Q: What surface does the binder cover? The target is an XRE family transcriptional regulator from an unclassified Streptomyces, and the binder is an antibody Fv.

Target: MSTQRETTAEDRAHRDTAELGIPEIARFLQEQFSQRTVAYVAGIEDAKQVGRWCRGQNNPRFDSEFRLRTAFQVFRYIEECENRHVARAWMMGMNPQLEDSSPLQAIADDHFKEVMAAARSYRQGDL

Starting design: VH: EVQLVQSGAEVKKPGASVKVSCKASGFNKRGNNFHWVRQRPGQGLEWIGWINLLFLFAMFDPKFQGKARITVDASISTAYLELSRLRSDDTAVYYCSRNVLKYWGQGTLVTVSS VL: AVVMTQTPLSLPVTLGQPASISCKSSQSRLRSSGKNYRNWFQQRPGQSPKRLIYLLSKRTSGVPDRFSGSGSGTDFTLKISRVEAEDLGVYYCWQIHFARITFGQGTKLEIK

Predicted complex (target, then binder):
């Protein structure tokens, strides 16, 4: 059933996120978006801090880490059904389900349930 | 009261470039994309592309890739559309828009003729 | 490349009568169809386009309830229950797909 396949894909994205350390997640996000964008999503002012996370020199606070892990999970969830370029554009582009905000902005604002719902709607298409 | 105000009409010769501006006021400073859309005389709407104000990431319709460039000056809340190597069939009204095409500027007529 | 096909391209109407405009997307992928990314614009002569319907069936603030949107899959429809003189103009469907926007060709609503 297509619904079961999408639930399994969501579970894979969640598991993959949980298995990675913050340095790997921060490096991936920096590569896709930029150091400044990662700092924005994490809710910090000093973008150089992202570089320190990438090198494993320290750890983000819980709220920053949760935002980064959510961004990674959502990215991989969309990437699995599309590709990396579409996932990047979708994360930065305005989304009508998110009151015309982008998924990255919604994550920065702690609207995690709304972002996950938008990602499921995009991927499944059948509600 | 949100507002999008565009620069005035332009007359250009083939081969030239044009830069149209769109100043936004009253909008939330976060994250909304500027869109550019054109309408050639007697024809329908053609989406050109968007740029995200926060990330400065741009996306274009393939037929405008390499032809159009979208930039932003965030200090004055202004987006720009630049078209290069103009041809007569680039004659059109160019609109800016925000909030997934909810709000529209007044349009800028660009005329390309010899 | 996604193509949006509107039918009809010209729609002569009698005031007070219903009107219906159809739009079909060439995109067939289910997971990218996003049921809520189907929309309609109205453009009166000499004016900027106006977002009429978004998220398939939601009316923009100030749009009369005689306008309604519906659809499923690749097909969606704008209906006007009773056409008024102020409704004359060109109507465009549009869709967001892979962060790109595509418009239909437009349907000119005009007096029969």
């Amino acid at each position: 059933m297509s619904t079961q396949r999408e639930t399994t894909a969501e579970d894979r994205a969640h598991r993959d996120t949980a298995e990675l350390g913050i340095p790997e997640i921060a490096r991936f996000l920096q590569e896709q978006f930029s150091q400044r964008t990662v700092a924005y999503v994490a809710g910090i002012e000093d973008a150089k801090q992202v570089g320190r996370w990438c090198r494993g020199q320290n750890n983000p606070r819980f709220d920053s880490e949760f935002r980064l892990r959510t961004a990674f999970q959502v990215f991989r969830y969309i990437e699995e059904c599309e590709n990396r370029h579409v996932a990047r554009a979708w994360m930065m582009g305005m989304n009508p389900q998110l009151e015309d905000s982008s998924p990255l902005q919604a994550i920065a604002d702690d609207h995690f349930k709304e972002v996950m719902a938008a990602a499921r709607s995009y991927r499944q298409g059948d509600l | 009261e949100v507002q999008l105000v565009q620069s005035g009409a332009e007359v250009k010769k083939p081969g030239a470039s044009v830069k149209v501006s769109c100043k936004a006021s009253g909008f939330n400073k976060r994250g909304n994309n500027f869109h550019w859309v054109r309408q050639r005389p007697g024809q329908g709407l053609e989406w050109i592309g968007w740029i995200n104000l926060l990330f400065l990431f741009a996306m274009f319709d393939p037929k405008f890739q390499g032809k159009a460039r979208i930039t932003v000056d965030a200090s004055i809340s202004t987006a720009y559309l630049e078209l290069s190597r103009l041809r007569s069939d680039d004659t059109a009204v160019y609109y800016c828009s925000r909030n997934v095409l909810k709000y529209w500027g007044q349009g800028t007529l660009v005329t390309v003729s010899s | 490349a996604v193509v949006m096909t509107q039918t009809p391209l010209s729609l002569p109407v009698t005031l007070g009568q219903p009107a219906s405009i159809s739009c079909k997307s060439s995109q067939s992928r289910l997971r990218s169809s996003g049921k809520n990314y189907r929309n309609w614009f109205q453009q009166r002569p000499g004016q900027s386009p106006k977002r009429l319907i978004y998220l398939l069936s939601k009316r923009t603030s100030g749009v009369p309830d005689r306008f309604s949107g519906s659809g499923s899959g690749t097909d969606f429809t704008l209906k006007i229950s009773r056409v008024e003189a102020e409704d004359l103009g060109v109507y465009y469907c549009w869709q967001i797909h892979f962060a790109r926007i595509t418009f239909g060709q437009g349907t000119k609503l005009e007096i029969k």

A: It covers the loop from Gly93 to Asp100 and nearby helices, including a largely hydrophobic patch around Tyr40, Met92 and Leu104. Binder residues carry H: or L: for the heavy or light chain, numbered sequentially along each; target residues have no prefix. All structures and outcomes here are computed, so experiments might disagree.

Q: The first trial puts glutamate in place of H:Asn52, serine in place of L:Arg29 and tyrosine in place of L:Leu30. What happens?

A: It is far inferior to the start by the score. H:Asn52 donated a hydrogen bond to the Met92 backbone, L:Arg29 bound the Cys81 backbone and Glu82, and L:Leu30 only grazed the target. The variant has no reliable pose, so blame cannot be assigned.

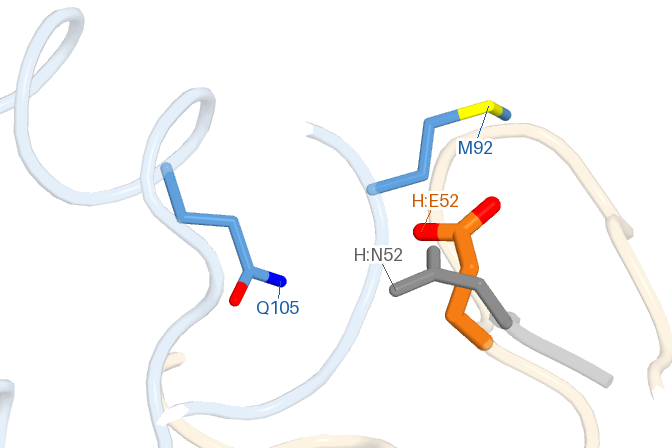
Glutamate in place of H:Asn52 near Met92 and Gln105, with the old side chain gray, the new orange and the target blue. Here and below, any dashes link polar atoms that lie close in one sampled model; the text goes by what most predictions agree on, which may be fewer bonds.

Q: What about isoleucine in place of H:Asn33?

A: It outperforms the start in silico and becomes the incumbent. Asparagine rested against Met94; isoleucine also reaches Gly93. A nonpolar side chain probably suits this greasy stretch of loop.

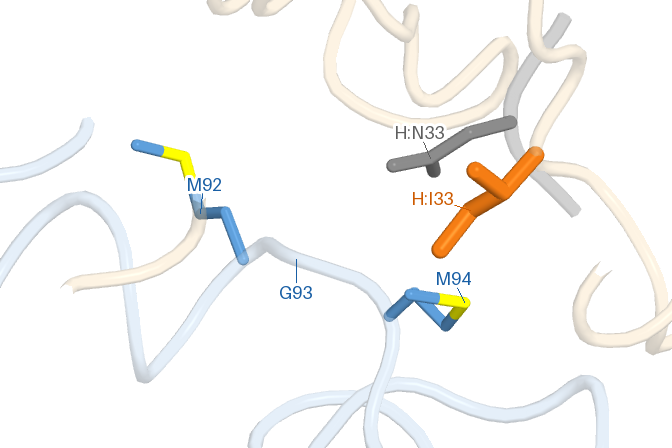
Isoleucine in place of H:Asn33, beside Met92, Gly93 and Met94.

Q: Threonine in place of H:Gly31, glutamine in place of H:Asn32 and arginine in place of H:Asn99?

A: Together they are predicted to be harmless but no help, and the incumbent stays. Threonine, like glycine, only brushes Asp100, while glutamine settles against Gln105. Arginine keeps contact with Asp100 and adds a salt bridge to Glu99, perhaps offset by the cost of shedding water.

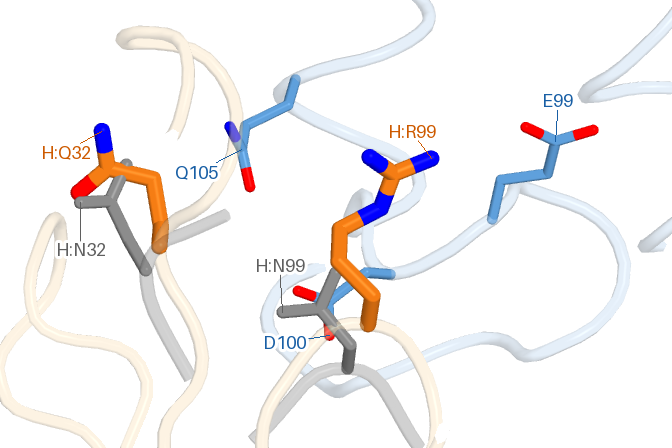
Arginine in place of H:Asn99 and glutamine in place of H:Asn32, with Glu99, Asp100 and Gln105.

Q: Leucine in place of H:Phe55?

A: This is predicted to destabilize the complex. Leucine keeps the ring's contacts with Tyr40, Met92 and Leu104 but loses Thr37 and Gln105, suggesting it underfills the patch.

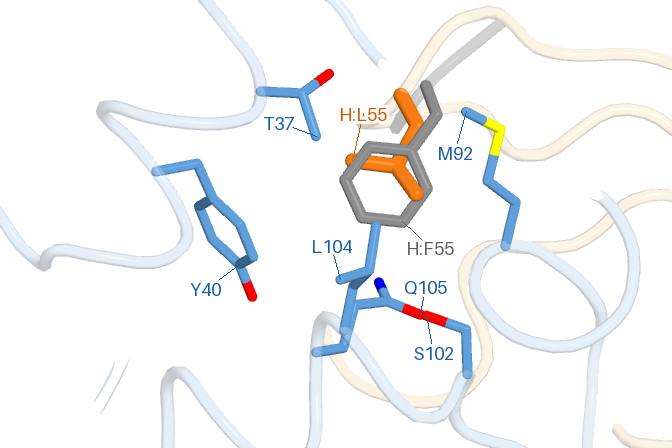
Leucine in place of H:Phe55, among Thr37, Tyr40, Met92, Leu104 and Gln105.

Q: How does glycine in place of H:Asn99 fare?

A: It is superior by the score and is carried forward. Asparagine hydrogen-bonded to Asp100, which glycine hardly reaches. That loss does not explain the gain, though glycine may let the binder's loop relax.

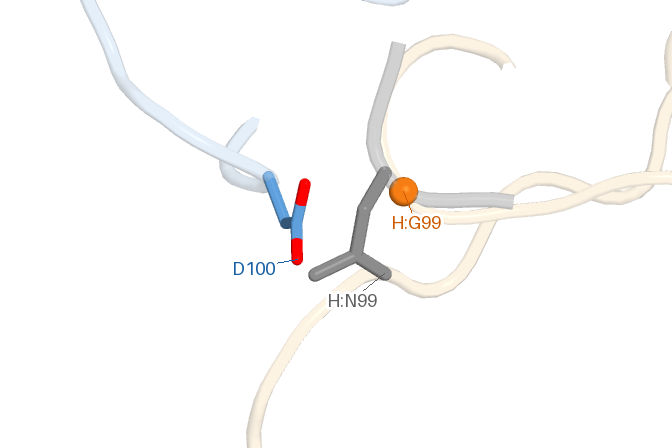
Glycine in place of H:Asn99, near Asp100.

Q: Isoleucine in place of H:Leu101?

A: It underperforms the incumbent in silico. Neither side chain steadily touches the target, so the cause may lie in how the binder's own loop accommodates isoleucine's branching.

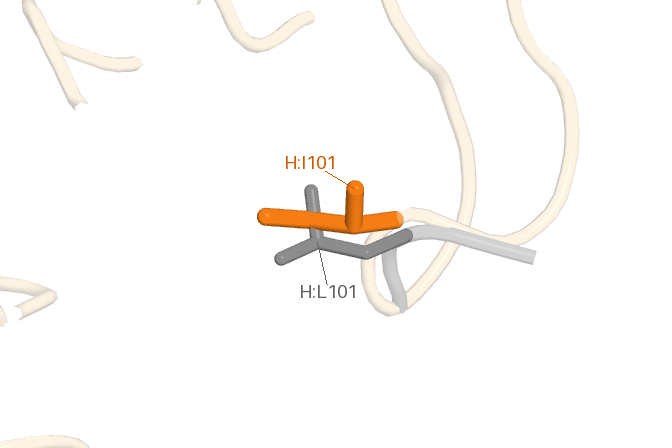
Isoleucine in place of H:Leu101, with no target residue close enough to draw.

Q: Aspartate in place of H:Asn52?

A: The mutation is predicted to be very harmful. Charged aspartate cannot donate asparagine's hydrogen bond to the Met92 backbone. H:Phe55 also loses Met92 and H:Phe57 loses Ala89, so the amide seems to anchor this loop. The same problem could have affected the earlier glutamate.

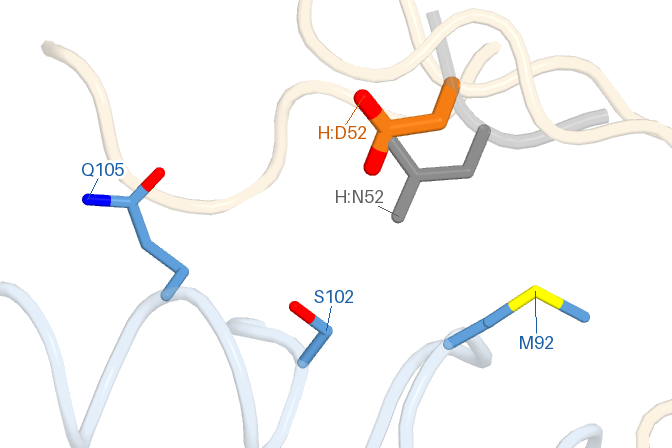
Aspartate in place of H:Asn52, near Met92, Ser102 and Gln105.

Q: Glutamine in place of H:Leu56?

A: It is about level by the score, and the incumbent stands. Neither residue makes lasting target contact, which may be why a polar group is tolerated.

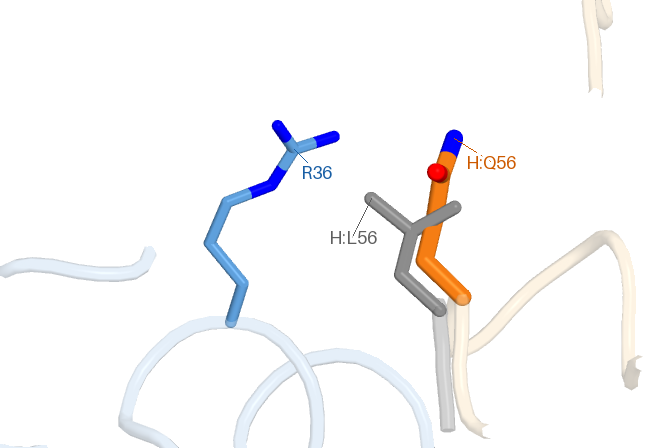
Glutamine in place of H:Leu56, near Arg36.

Q: And proline in place of L:Ile101?

A: The result is inferior by the score. Isoleucine lies against Met94, whereas proline scarcely reaches it, probably leaving the methionine less well covered.

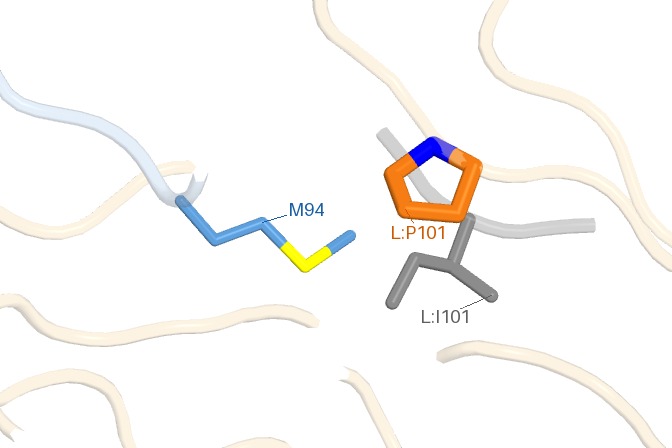
Proline in place of L:Ile101, beside Met94.

Q: Leucine in place of L:Ala99?

A: Leucine is predicted to stabilize the complex and joins the incumbent. Both residues touch Ala89, and the larger may fill the space better. Contacts also shift elsewhere, with H:Asn52 gaining a hydrogen bond to Gln105 and H:Val100 losing Met94, so the cause is uncertain.

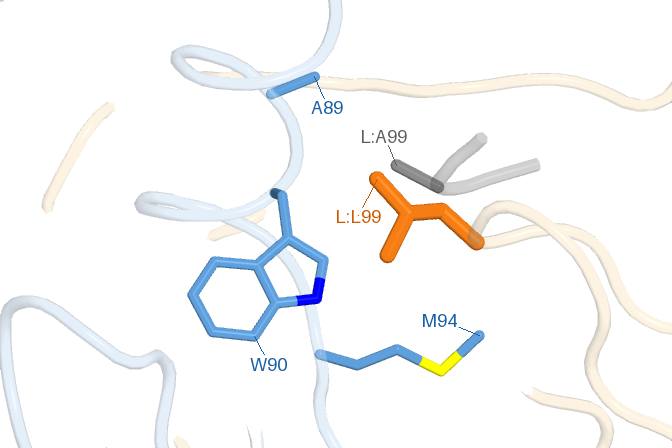
Leucine in place of L:Ala99, with Ala89, Trp90 and Met94.

Q: Valine in place of H:Gly31, alanine in place of H:Leu53 and arginine in place of L:Ser33?

A: The combination outperforms the incumbent in silico and replaces it. Valine presses against Asp100, which glycine only skimmed, and H:53 stays off the target. Arginine keeps serine's Cys81 contact but trades a hydrogen bond to Glu82 for one to the Arg123 backbone, despite the like charge nearby. No single mutation can be credited.

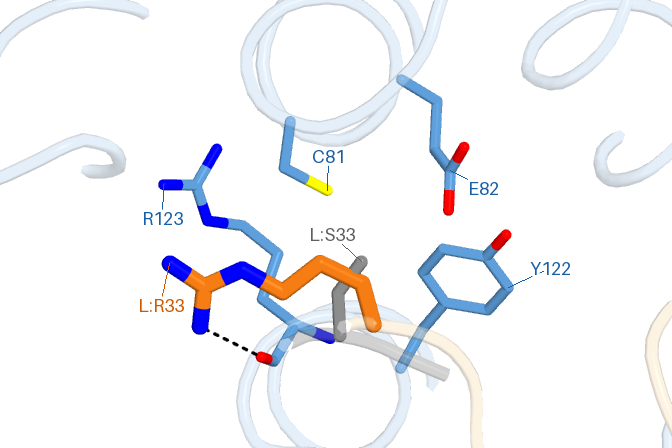
Arginine in place of L:Ser33, among Cys81, Glu82, Tyr122 and Arg123.

Q: Phenylalanine in place of H:Leu54?

A: It is predicted to be harmful. Leucine lay against Tyr40 and Gln105; phenylalanine keeps Tyr40 but exchanges Gln105 for Arg36. Neighboring H:Phe55 loses Tyr40, suggesting that the extra ring crowds it.

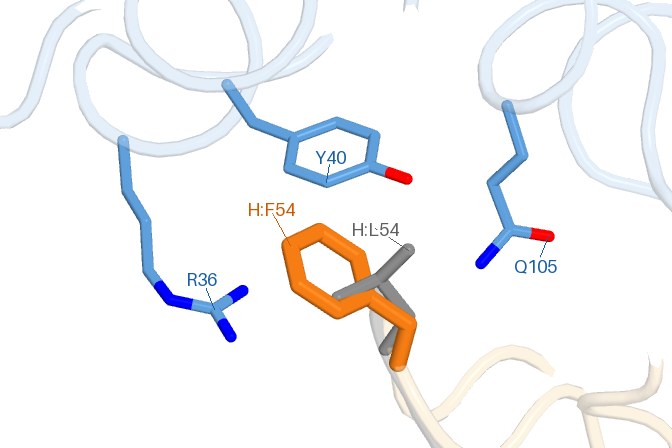
Phenylalanine in place of H:Leu54, with Arg36, Tyr40 and Gln105.

Q: Serine in place of L:Tyr37?

A: In silico it roughly matches the incumbent, which remains. Tyrosine's packing against Pro96 and Gln97 disappears, along with its hydrogen bond to Gln97. A new salt bridge from L:Arg31 to Glu82 may compensate.

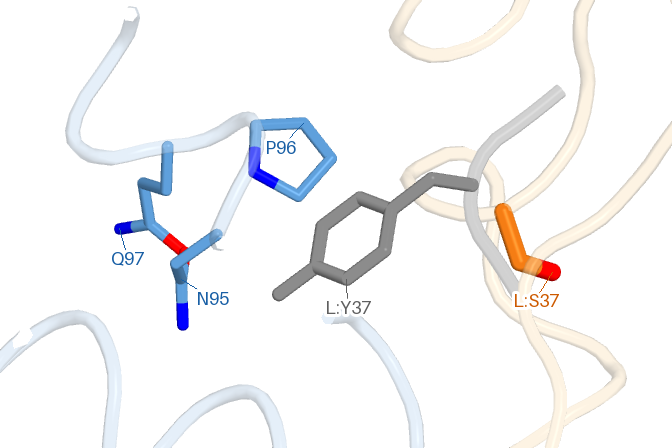
Serine in place of L:Tyr37, near Asn95, Pro96 and Gln97.

Q: Phenylalanine in place of that same L:Tyr37?

A: This is predicted to be harmless, with no gain, so tyrosine stays. The ring still covers Pro96 and Gln97, and the lost hydrogen bond appears dispensable.

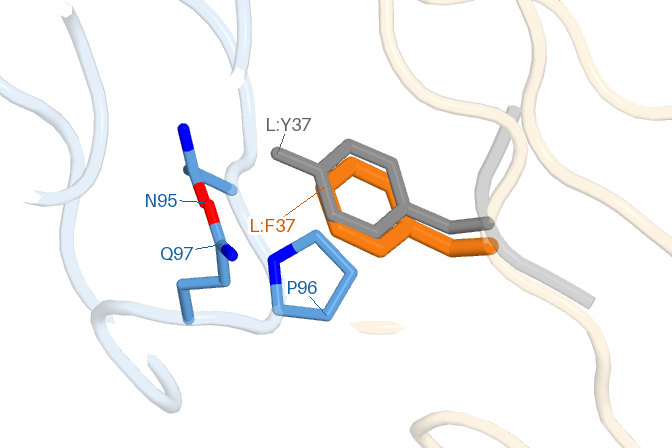
Phenylalanine in place of L:Tyr37, near Asn95, Pro96 and Gln97.

Q: Glutamate in place of H:Gly99, arginine in place of L:Leu55 and glutamine in place of L:Lys58?

A: The set underperforms in silico. Glutamate gains a backbone hydrogen bond to Asp100 but brings a like charge toward it. Arginine gives up most of leucine's contact with Pro96 and Gln97, and glutamine loses lysine's salt bridge to Glu99. Any of these could be responsible.

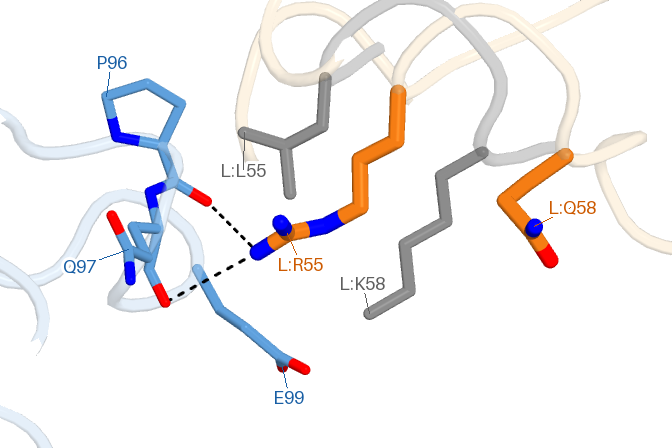
Arginine in place of L:Leu55 and glutamine in place of L:Lys58, with Pro96, Gln97 and Glu99.

Q: Leucine in place of H:Phe57?

A: By the score, leucine is inferior. It retains Ala89 and Met92 but not Arg88, so the ring's broader reach along this helix probably matters.

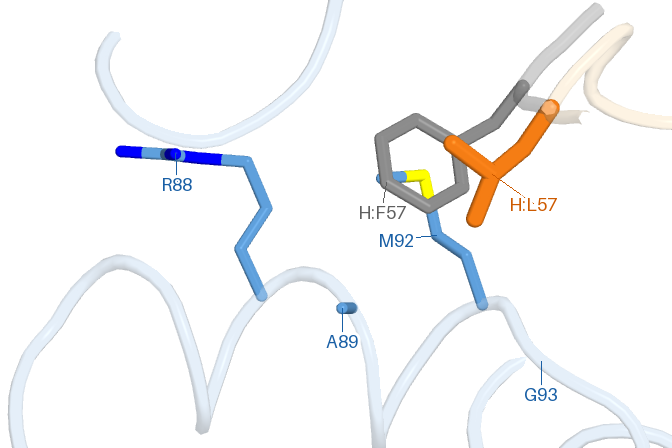
Leucine in place of H:Phe57, beside Arg88, Ala89, Met92 and Gly93.

Q: Arginine in place of H:His35, histidine in place of H:Tyr103 and proline in place of L:Gly34?

A: They are predicted to destabilize the complex greatly. Arginine keeps the Met94 contact and adds a salt bridge to Asp100, but histidine loses tyrosine's hydrogen bond to that aspartate. Proline, lacking an amide hydrogen, merely rests on Tyr122 where glycine bonded backbone to backbone. Their separate effects are unknown.

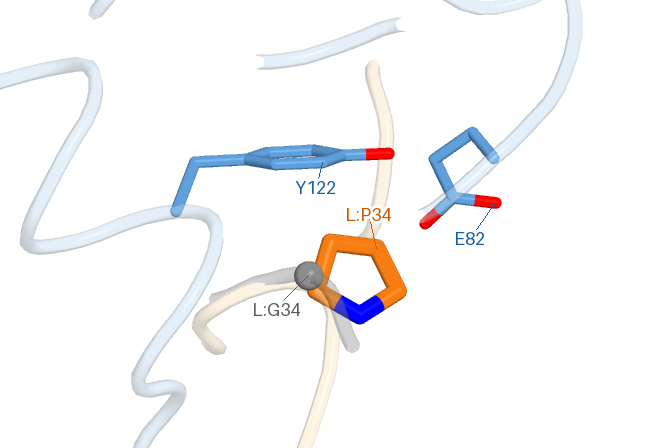
Proline in place of L:Gly34, near Glu82 and Tyr122.

Q: Which design comes out best?

A: The incumbent carrying H:Val31, H:Ile33, H:Ala53, H:Gly99, L:Arg33 and L:Leu99 is far superior to the start by the score, with a confidently predicted interface.

Final design: VH: EVQLVQSGAEVKKPGASVKVSCKASGFNKRVNIFHWVRQRPGQGLEWIGWINALFLFAMFDPKFQGKARITVDASISTAYLELSRLRSDDTAVYYCSRGVLKYWGQGTLVTVSS VL: AVVMTQTPLSLPVTLGQPASISCKSSQSRLRSRGKNYRNWFQQRPGQSPKRLIYLLSKRTSGVPDRFSGSGSGTDFTLKISRVEAEDLGVYYCWQIHFLRITFGQGTKLEIK

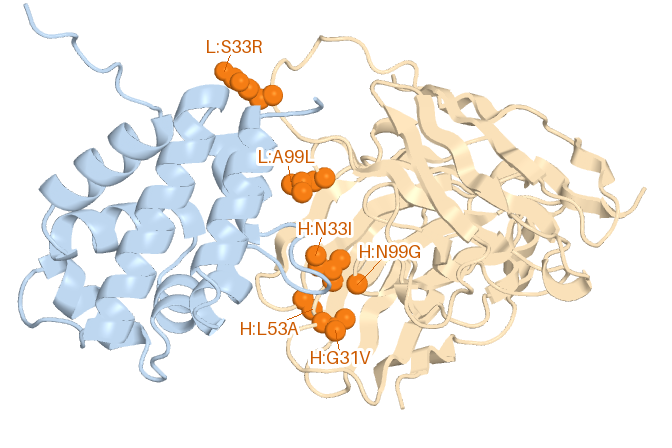
The final complex, with the target pale blue, the binder pale orange and side chains that differ from the start as orange spheres.

Q: What does this target want from a binder?

A: The predictions favor nonpolar cover for Ala89, Gly93 and Met94, with isoleucine at H:33 and L:101 and leucine at L:99. They favor phenylalanine at H:55 for the Tyr40, Met92 and Leu104 patch and at H:57 along Arg88 to Met92, with the smaller leucine at H:54. Asparagine at H:52 supplies the hydrogen bond to the Met92 backbone. In the binder's H3 loop, they prefer glycine at H:99 and leucine at H:101, while H:56 and L:37 tolerate the changes tried.

They argue against an acid at H:52, shrinking either phenylalanine to leucine, a ring at H:54 and proline at L:101. Keeping L:Gly34, L:Lys58 and H:Tyr103 looks prudent, though each changed only alongside other mutations. An added salt bridge does not guarantee better predicted binding.